A binder at this site on the target, a lipoprotein, had to cover aromatic and aliphatic side chains spread over strands, loops and short helices, while accommodating the charged residues and backbone polar groups among them. All structures and binding effects described here were computational predictions, not measurements.

Target sequence: MKVNFIYRIFKILFLSVLFFSCSSDLDFDQTKDLKLEPVFVTNLAYFNVPATQLANSGGGQVLFDEQFFDAFKEKFFRDNLIKAELDFEIENTIIRDFTVEILLLDANGQILETDSYSVPAYSGNSNVIKYPTEVFENQRLELLKKTAKLAFFVRMAPGPALDQNSTGSLKLRSGATAYMEIE

Starting minibinder, 66 residues: QEIYDYPLGSPEALGIALAKALVENASPERARRIVDRMIADFEPEVRRRVEAQFQQYRRELAALLQ

Predicted structure:
Amino acid sequence: MKVNFIYRIFKILFLSVLFFSCSSDLDFDQTKDLKLEPVFVTNLAYFNVPATQLANSGGGQVLFDEQFFDAFKEKFFRDNLIKAELDFEIENTIIRDFTVEILLLDANGQILETDSYSVPAYSGNSNVIKYPTEVFENQRLELLKKTAKLAFFVRMAPGPALDQNSTGSLKLRSGATAYMEIE
Amino acid sequence: QEIYDYPLGSPEALGIALAKALVENASPERARRIVDRMIADFEPEVRRRVEAQFQQYRRELAALLQ
Repeated sequence: MKVNFIYRIFKILFLSVLFFSCSSDLDFDQTKDLKLEPVFVTNLAYFNVPATQLANSGGGQVLFDEQFFDAFKEKFFRDNLIKAELDFEIENTIIRDFTVEILLLDANGQILETDSYSVPAYSGNSNVIKYPTEVFENQRLELLKKTAKLAFFVRMAPGPALDQNSTGSLKLRSGATAYMEIE
Repeated sequence: QEIYDYPLGSPEALGIALAKALVENASPERARRIVDRMIADFEPEVRRRVEAQFQQYRRELAALLQ
């Protein structure tokens, strides 16, 4: 065989291998496989309120704090977040019952959602309560994306007065799992 | 008493968390492109801090692979 025929045969074989890998058989599912689907865990809120800080309040005192929730001002996060999970843990070593309320507020201060957690009084053995995961997807996720502030309410139920000798604290820890889909 | 809302409440915190995930799970070129899109509209100071942390995660990964 002449060298030119061998070279032509090699070119034809190389091109035919490319045609065997025909991308025209690809469907929408292959385009979906090109997306990144990162899942990552991150911290959320933390507070630690000692009993002595509550002592000047008497029964039924409400402790308020507000945090900016500015992530969804950014279009990138609104567009690419497809699910979030929030997890809360509370440890109470104070001899009073509490209700912890977490409010999702929009930019105008209107309440989008309230999540409430009952916290029993300390009974001699410390216990960390892990609450059920708050799952944000579909319509609930859209509320999270409209959130501009988190407000934290701690309501102390009626009971024995606290003073500057009172012991214990109310601690909250939280984390978030973000599920994203990014091209 | 302050309550710190690092992750979902802050473009910076969420951006840093995502940048870490990208360094760990995407090619360097793809991670660069995604971070560029993410930070494009951030406040300038926030953009600089997220970029700095992204570069730090890259250096840490490179040191581990040496």

Each variant was made from, and compared with, the current lead, initially the starting design. Replacements always refer to the binder.

## Variant 1: I3V/G15I

Ile3, in the binder's N-terminal strand, lay against target Asp65 and Gln67; Gly15, in its first helix, grazed target Phe77. The pair of replacements sharply reduced predicted binding. The binder shifted, its strand now hydrogen-bonding to target Val39, while Val3 made only marginal contact and Ile15 none that persisted. The two effects could not be separated.

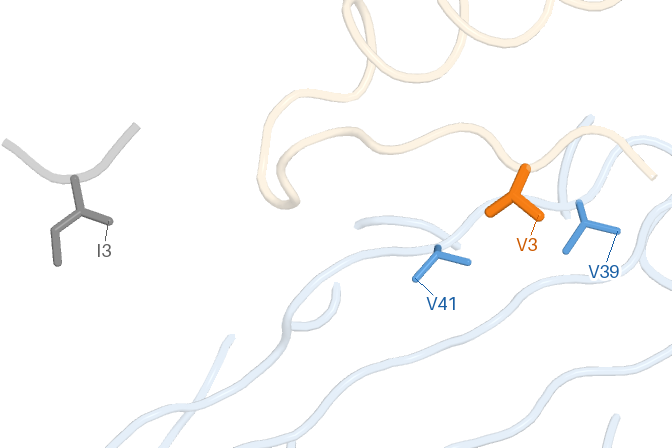
I3V near target Val39 and Val41, with the old binder overlaid on the new pose (old side chain gray, new orange, target residues blue). Each close-up shows one of several predicted models, with close polar atoms joined by dashes; the description keeps to bonds found in a majority of the models.

## Variant 2: L14Y

Leu14, in the first helix, rested on target Phe40 and Phe77. As a result of L14Y, computed affinity decreased. The pose moved, and Tyr14 retained only Phe77 of that pair. A larger side chain with a polar tip probably suited this aromatic surface less well.

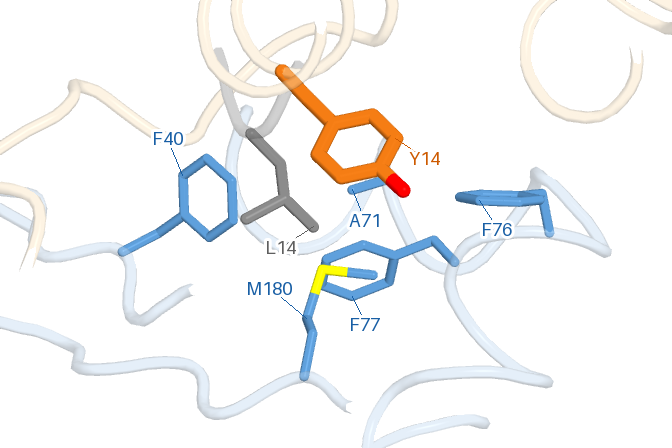
L14Y among target Phe40, Ala71, Phe76, Phe77 and Met180.

## Variant 3: D5W

Asp5, in the strand, only brushed target Leu44. Variant D5W showed essentially no change in predicted affinity and was not retained. Trp5 reached a broad target patch including Ala45, Leu150 and Phe152 and hydrogen-bonded to target Asp65. Contacts lost by binder Pro7, Leu8 and Arg37 may have offset these gains.

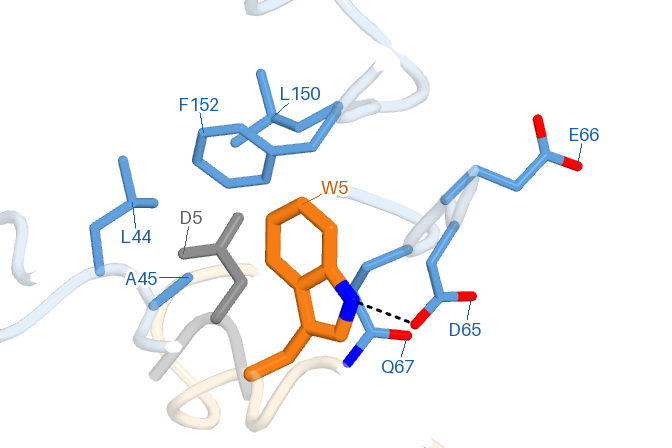
D5W with target Leu44, Ala45, Asp65, Leu150 and Phe152.

## Variant 4: E2R/I34W

Strand residue Glu2 skimmed target Tyr46 and Asp65, while Ile34, in the second helix, met target Leu36, Phe76 and Ile182. In this variant, the binder's modelled hold was much weaker. Arg2 found no lasting partner, and Trp34 exchanged target Leu36 for Glu183 in a displaced pose. The indole may have been too bulky, although the charge reversal could also have contributed.

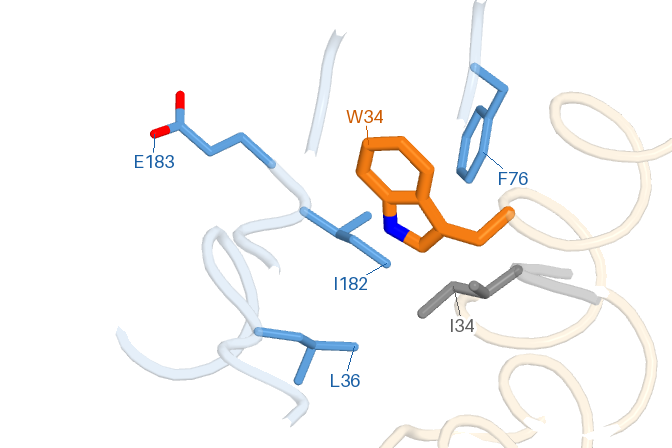
I34W beside target Leu36, Phe76, Ile182 and Glu183.

## Variant 5: D5R/Y6F

Both strand residues adjoined target Leu44, Asp5 loosely and Tyr6 through a backbone hydrogen bond. With D5R/Y6F in place, the binder was predicted to outbind the current lead, and replaced it.

The strand settled into a different pairing, with backbone bonds from binder Tyr4 to target Val39 and from Phe6 to target Val41 and Thr42. Phe6 also packed against target Phe40, and Arg5 against target Val41. Removing the hydroxyl plausibly favored this nonpolar setting, but neither replacement was tested alone.

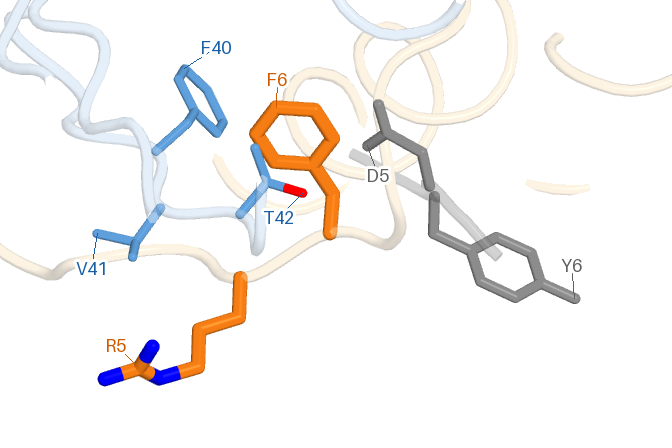
Y6F and D5R with target Phe40, Val41 and Thr42, the old binder overlaid on the new pose.

## Variant 6: R37E

Arg37, in the second helix, leaned on target Phe76 and hydrogen-bonded to the backbone of target Glu183. The predicted grip of the R37E variant loosened. Glu37 kept the packing but lost the bond, which binder Arg30 and Arg33 took up. A carboxylate was probably unfavorable near the acidic end of the target chain.

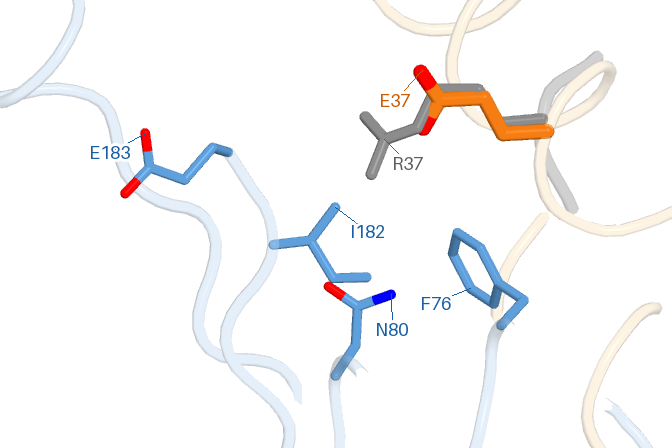
R37E near target Phe76, Asn80, Ile182 and Glu183.

## Variant 7: I3V/F6L

In the strand, Ile3 now contacted target Val39 and Val41, and Phe6 spanned target Phe40 to Thr42. The net effect of I3V/F6L was to reduce computed binding. Leu6 preserved the backbone bonds but packed only against Phe40, and Val3 scarcely reached the two valines. Smaller side chains seemingly covered the target strand less completely.

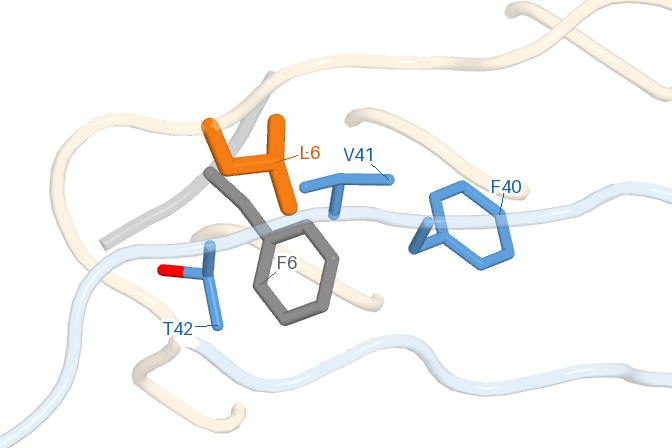
F6L with target Phe40, Val41 and Thr42, the old binder overlaid on the new pose.

## Variant 8: L8S

Leu8, in the loop after the strand, touched target Leu44 and Gln67, and its backbone bonded to target Thr42. Following L8S, predicted affinity increased, and this variant became the current lead. Ser8 made little contact, but binder Gly9 gained a backbone hydrogen bond with target Ala71. A small polar residue may have let the loop seat better.

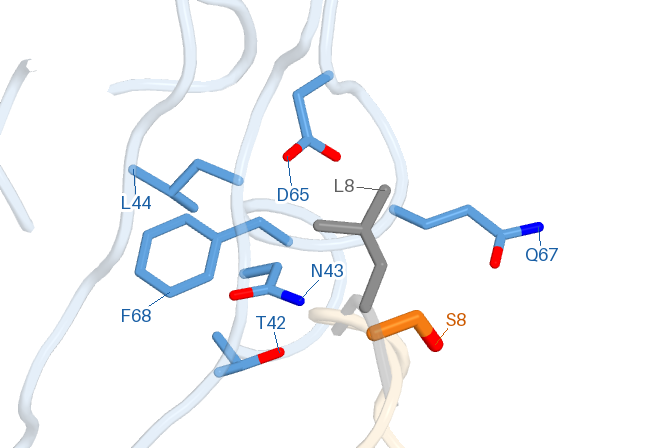
L8S near target Thr42, Leu44 and Gln67.

## Variant 9: F42V

Phe42, in the loop after the second helix, lay against target Glu74 and Phe77. Variant F42V registered a loss in computed affinity. Val42 no longer reached Phe77 and hardly met Glu74, suggesting that the ring's reach mattered.

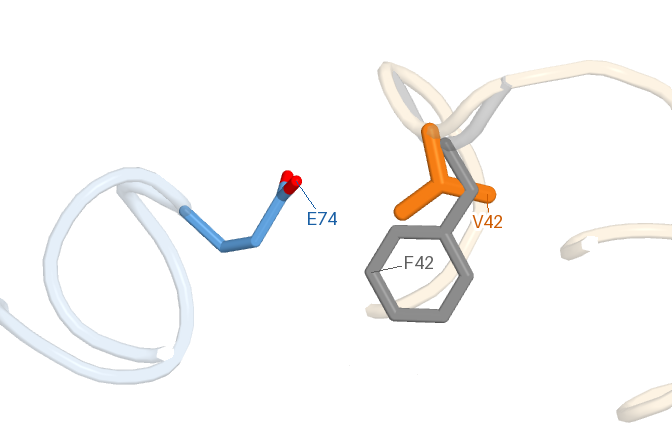
F42V beside target Glu74, the old binder overlaid on the new pose.

## Variant 10: S10Q

Ser10, just before the first helix, lightly touched target Gln67, Asp70 and Ala71. In the S10Q variant, the predicted hold was about the same, and serine stayed. Gln10 had no stable partner, as would suit a peripheral position. Binder Gly9 and Pro11 lost some contacts without evident cost.

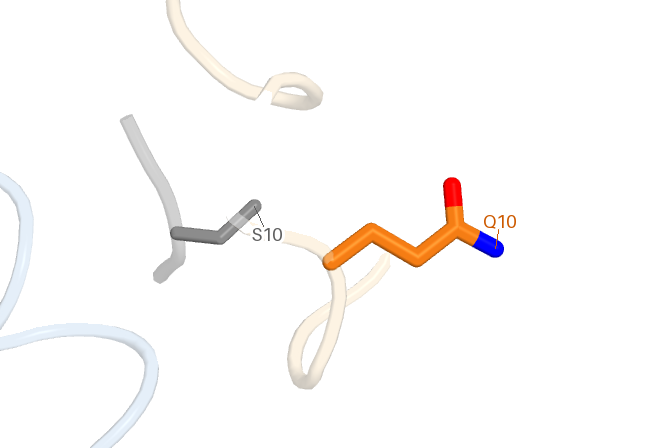
S10Q, the old binder overlaid on the new pose, with no target residue near enough to draw.

## Variant 11: G15V/L18V/I34V

In the binder's helices, Gly15 grazed target Phe77, Leu18 and Ile34 shared target Phe76 and Ile182, and Leu18 also met target Phe40. With all three valines in place, the binder was predicted to fall far short of the current lead. No reliable bound arrangement emerged, so contacts could not explain the result. Valine's low helix propensity may have contributed.

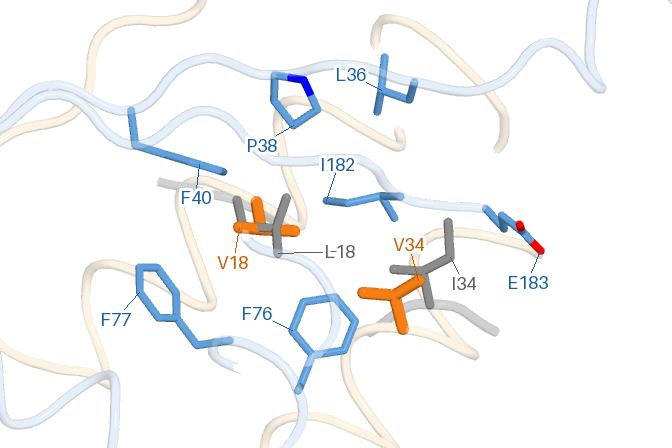
L18V and I34V with target Phe40, Phe76, Phe77 and Ile182.

## Variant 12: S8N/L18V/A21N

Loop residue Ser8 brushed target Thr42 and Gln67. In the first helix, Leu18 contacted target Phe40, Phe76 and Ile182, and Ala21 shared Phe40. The modelled grip of this variant tightened, and all three replacements were carried forward.

The Asn8 backbone bonded to target Thr42, Val18 kept only Phe40, and Asn21 lay against target Pro38. Binder Gly9 added a backbone bond with target Asp70, and binder Pro11 reached target Lys73. Better seating of the loop may have outweighed the lost packing, though no single replacement could be credited.

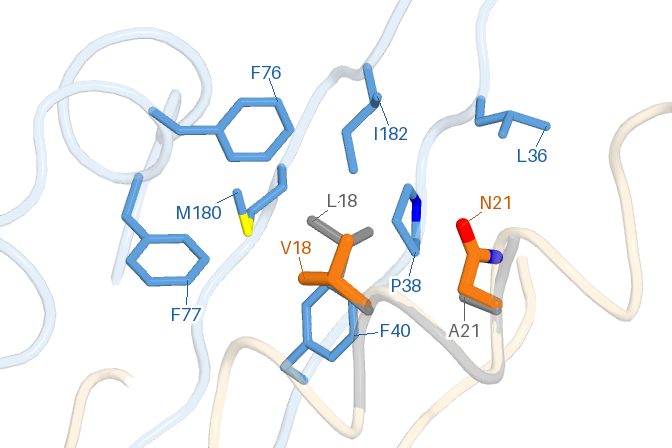
L18V and A21N with target Pro38, Phe40, Phe76 and Ile182, the old binder overlaid on the new pose.

## Variant 13: Y4F/N25Q/R30Q

Strand residue Tyr4 covered target Pro38 and Phe40 and paired with the backbone of target Val39 and Val41. In the helices, Asn25 skimmed target Leu36, and Arg30 both packed against and hydrogen-bonded to target Leu34. Together, the replacements greatly reduced predicted binding.

The strand relocated to pair with target Tyr46 and Asn48, placing Phe4 against target Phe47, Asp65 and Phe152, while Gln30 lost the bond to Leu34. The tyrosine hydroxyl, the arginine or both may have helped specify the earlier pose.

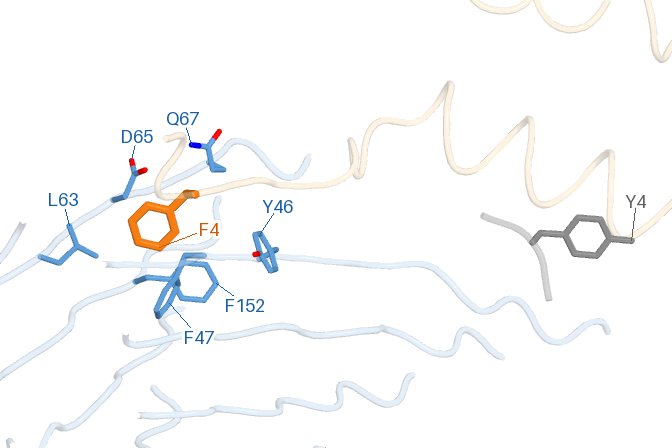
Y4F with target Tyr46, Phe47, Asp65 and Phe152, the old binder overlaid on the new pose.

## Variant 14: F6I/L14Y/M38W

Phe6 lay along target Phe40 to Thr42, Leu14 met target Phe40, Ala71 and Phe77, and Met38, in the second helix, bridged target Phe76 and Phe77. As a result of these replacements, computed affinity fell steeply. Most of that packing survived, and Trp38 added target Met180, but binder Gly9 and Arg37 lost their bonds to target Asp70 and Glu183, respectively. Crowding was a possible cause, though the contacts did not account well for so large a loss.

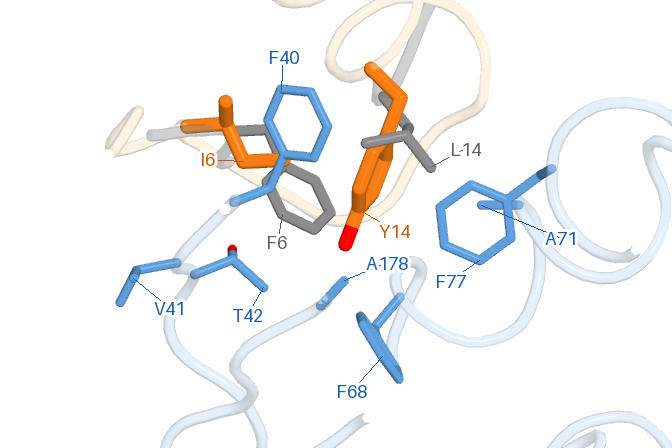
L14Y and F6I among target Phe40, Val41, Thr42, Ala71 and Phe77.

## Variant 15: D41A/F42E/L64Y

Loop residue Asp41 grazed target Glu74, and Phe42 rested on target Glu74 and Phe77; Leu64, in the third helix, had no consistent contact. This variant gave a large loss in predicted affinity. In a shifted pose, Glu42 bonded to the backbone of target Lys75 and Phe76 but left Phe77, and binder Gly9 lost its bonds to target Asp70 and Ala71. As with F42V, removing the ring was a likely contributor.

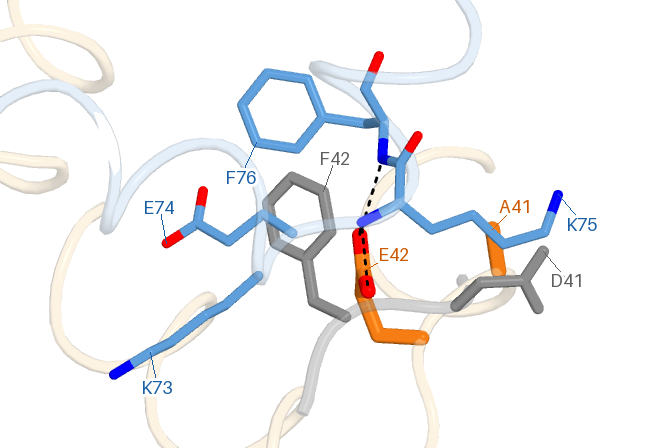
F42E and D41A near target Lys73 to Phe76, the old binder overlaid on the new pose.

## Variant 16: R5L/G9W

Strand residue Arg5 now only brushed target Val41, while Gly9 tied the loop to the backbone of target Asp70 and Ala71. In the R5L/G9W variant, the modelled hold was weaker. Leu5 packed against Val41, and Trp9 contacted a wide target surface including Phe40, Phe68 and Phe72. However, the original Gly9 bonds disappeared, as did that between binder Phe6 and target Val41. Added nonpolar contact apparently did not repay the disrupted backbone pairing.

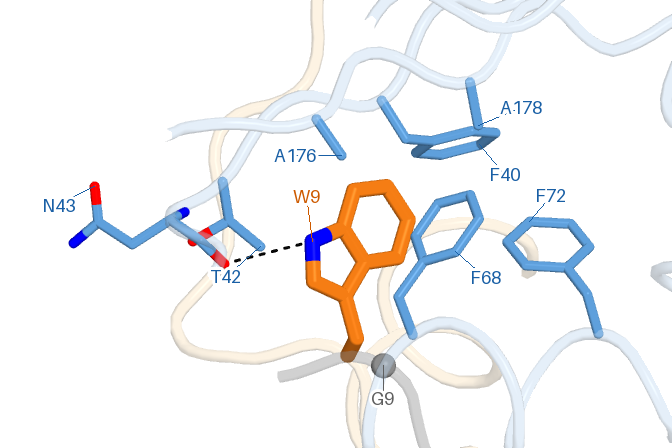
G9W among target Phe40, Thr42, Phe68 and Phe72.

## Variant 17: F6Y/N8L

Phe6 packed along target Phe40 to Thr42, and the backbone of loop residue Asn8 bonded to Thr42. With F6Y/N8L restoring both starting residues, the binder was predicted to trail the current lead by a wide margin. The pose shifted, Tyr6 kept its backbone bonds but lost its packing, and Leu8 touched Thr42 without the bond. This agreed with the earlier gains on removing these residues, and suggested that the hydroxyl, the leucine or both fitted poorly.

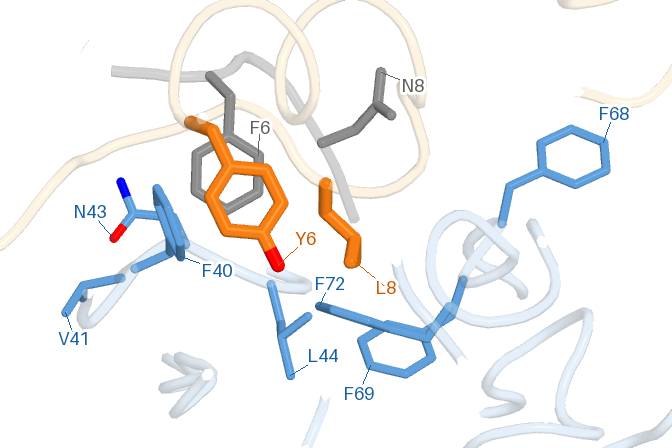
F6Y and N8L with target Phe40, Val41, Leu44 and Phe68, the old binder overlaid on the new pose.

## Variant 18: S10N

Loop residue Ser10 lay at the fringe of target Asp70 and Ala71. The computed grip of the S10N variant loosened. Asn10 remained peripheral, but binder Gly9, Pro11 and Leu14 lost contacts with target Asp70, Lys73 and Ala71, respectively. The loop may have been disturbed, although the contacts did not explain why glutamine had been tolerated in an earlier lead.

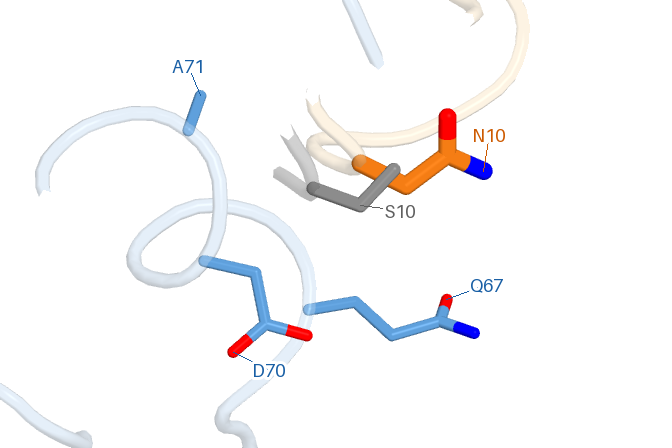
S10N near target Gln67, Asp70 and Ala71.

## Final design

Variant 12 was the best overall. It carried D5R/Y6F/L8N/L18V/A21N relative to the start and was predicted to bind far better, with a confidently modelled interface.

Final sequence: QEIYRFPNGSPEALGIAVAKNLVENASPERARRIVDRMIADFEPEVRRRVEAQFQQYRRELAALLQ

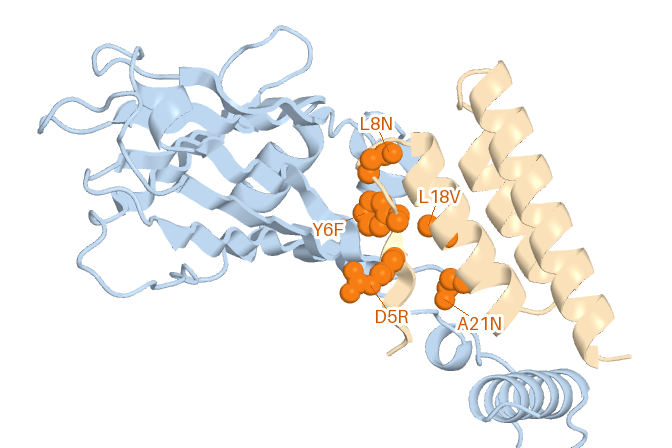
The final complex, with the target pale blue, the binder pale orange and side chains that differ from the start as orange spheres.

## What the predictions favored

The predictions favored a binder strand paired with the target backbone at Val39 and Val41 through binder Glu2, Tyr4 and Phe6. Phenylalanine was preferred at position 6, with isoleucine at 3 and tyrosine at 4, although all were tested only in combinations. The following loop did best with a small polar residue at 8, serine at 10, and Gly9 bonded to target Asp70 and Ala71, with binder Pro11 packed alongside.

Target Phe40, Phe76 and Phe77 were best covered by small or medium nonpolar side chains (binder Leu14, Ala17, Val18, Ile34 and Met38) and the ring of binder Phe42. At the rim, binder Arg30 and Arg37 bonded to the backbone of target Leu34 and Glu183.

The predictions disfavored leucine at binder position 8, asparagine at 10, tyrosine at 14, glutamate at 37 and loss of the ring at 42. Combinations that replaced Gly15 or put tryptophan at 9, 34 or 38 also fared poorly. Overall, they favored side chains that preserved the backbone pairing over larger ones that merely touched more of the target.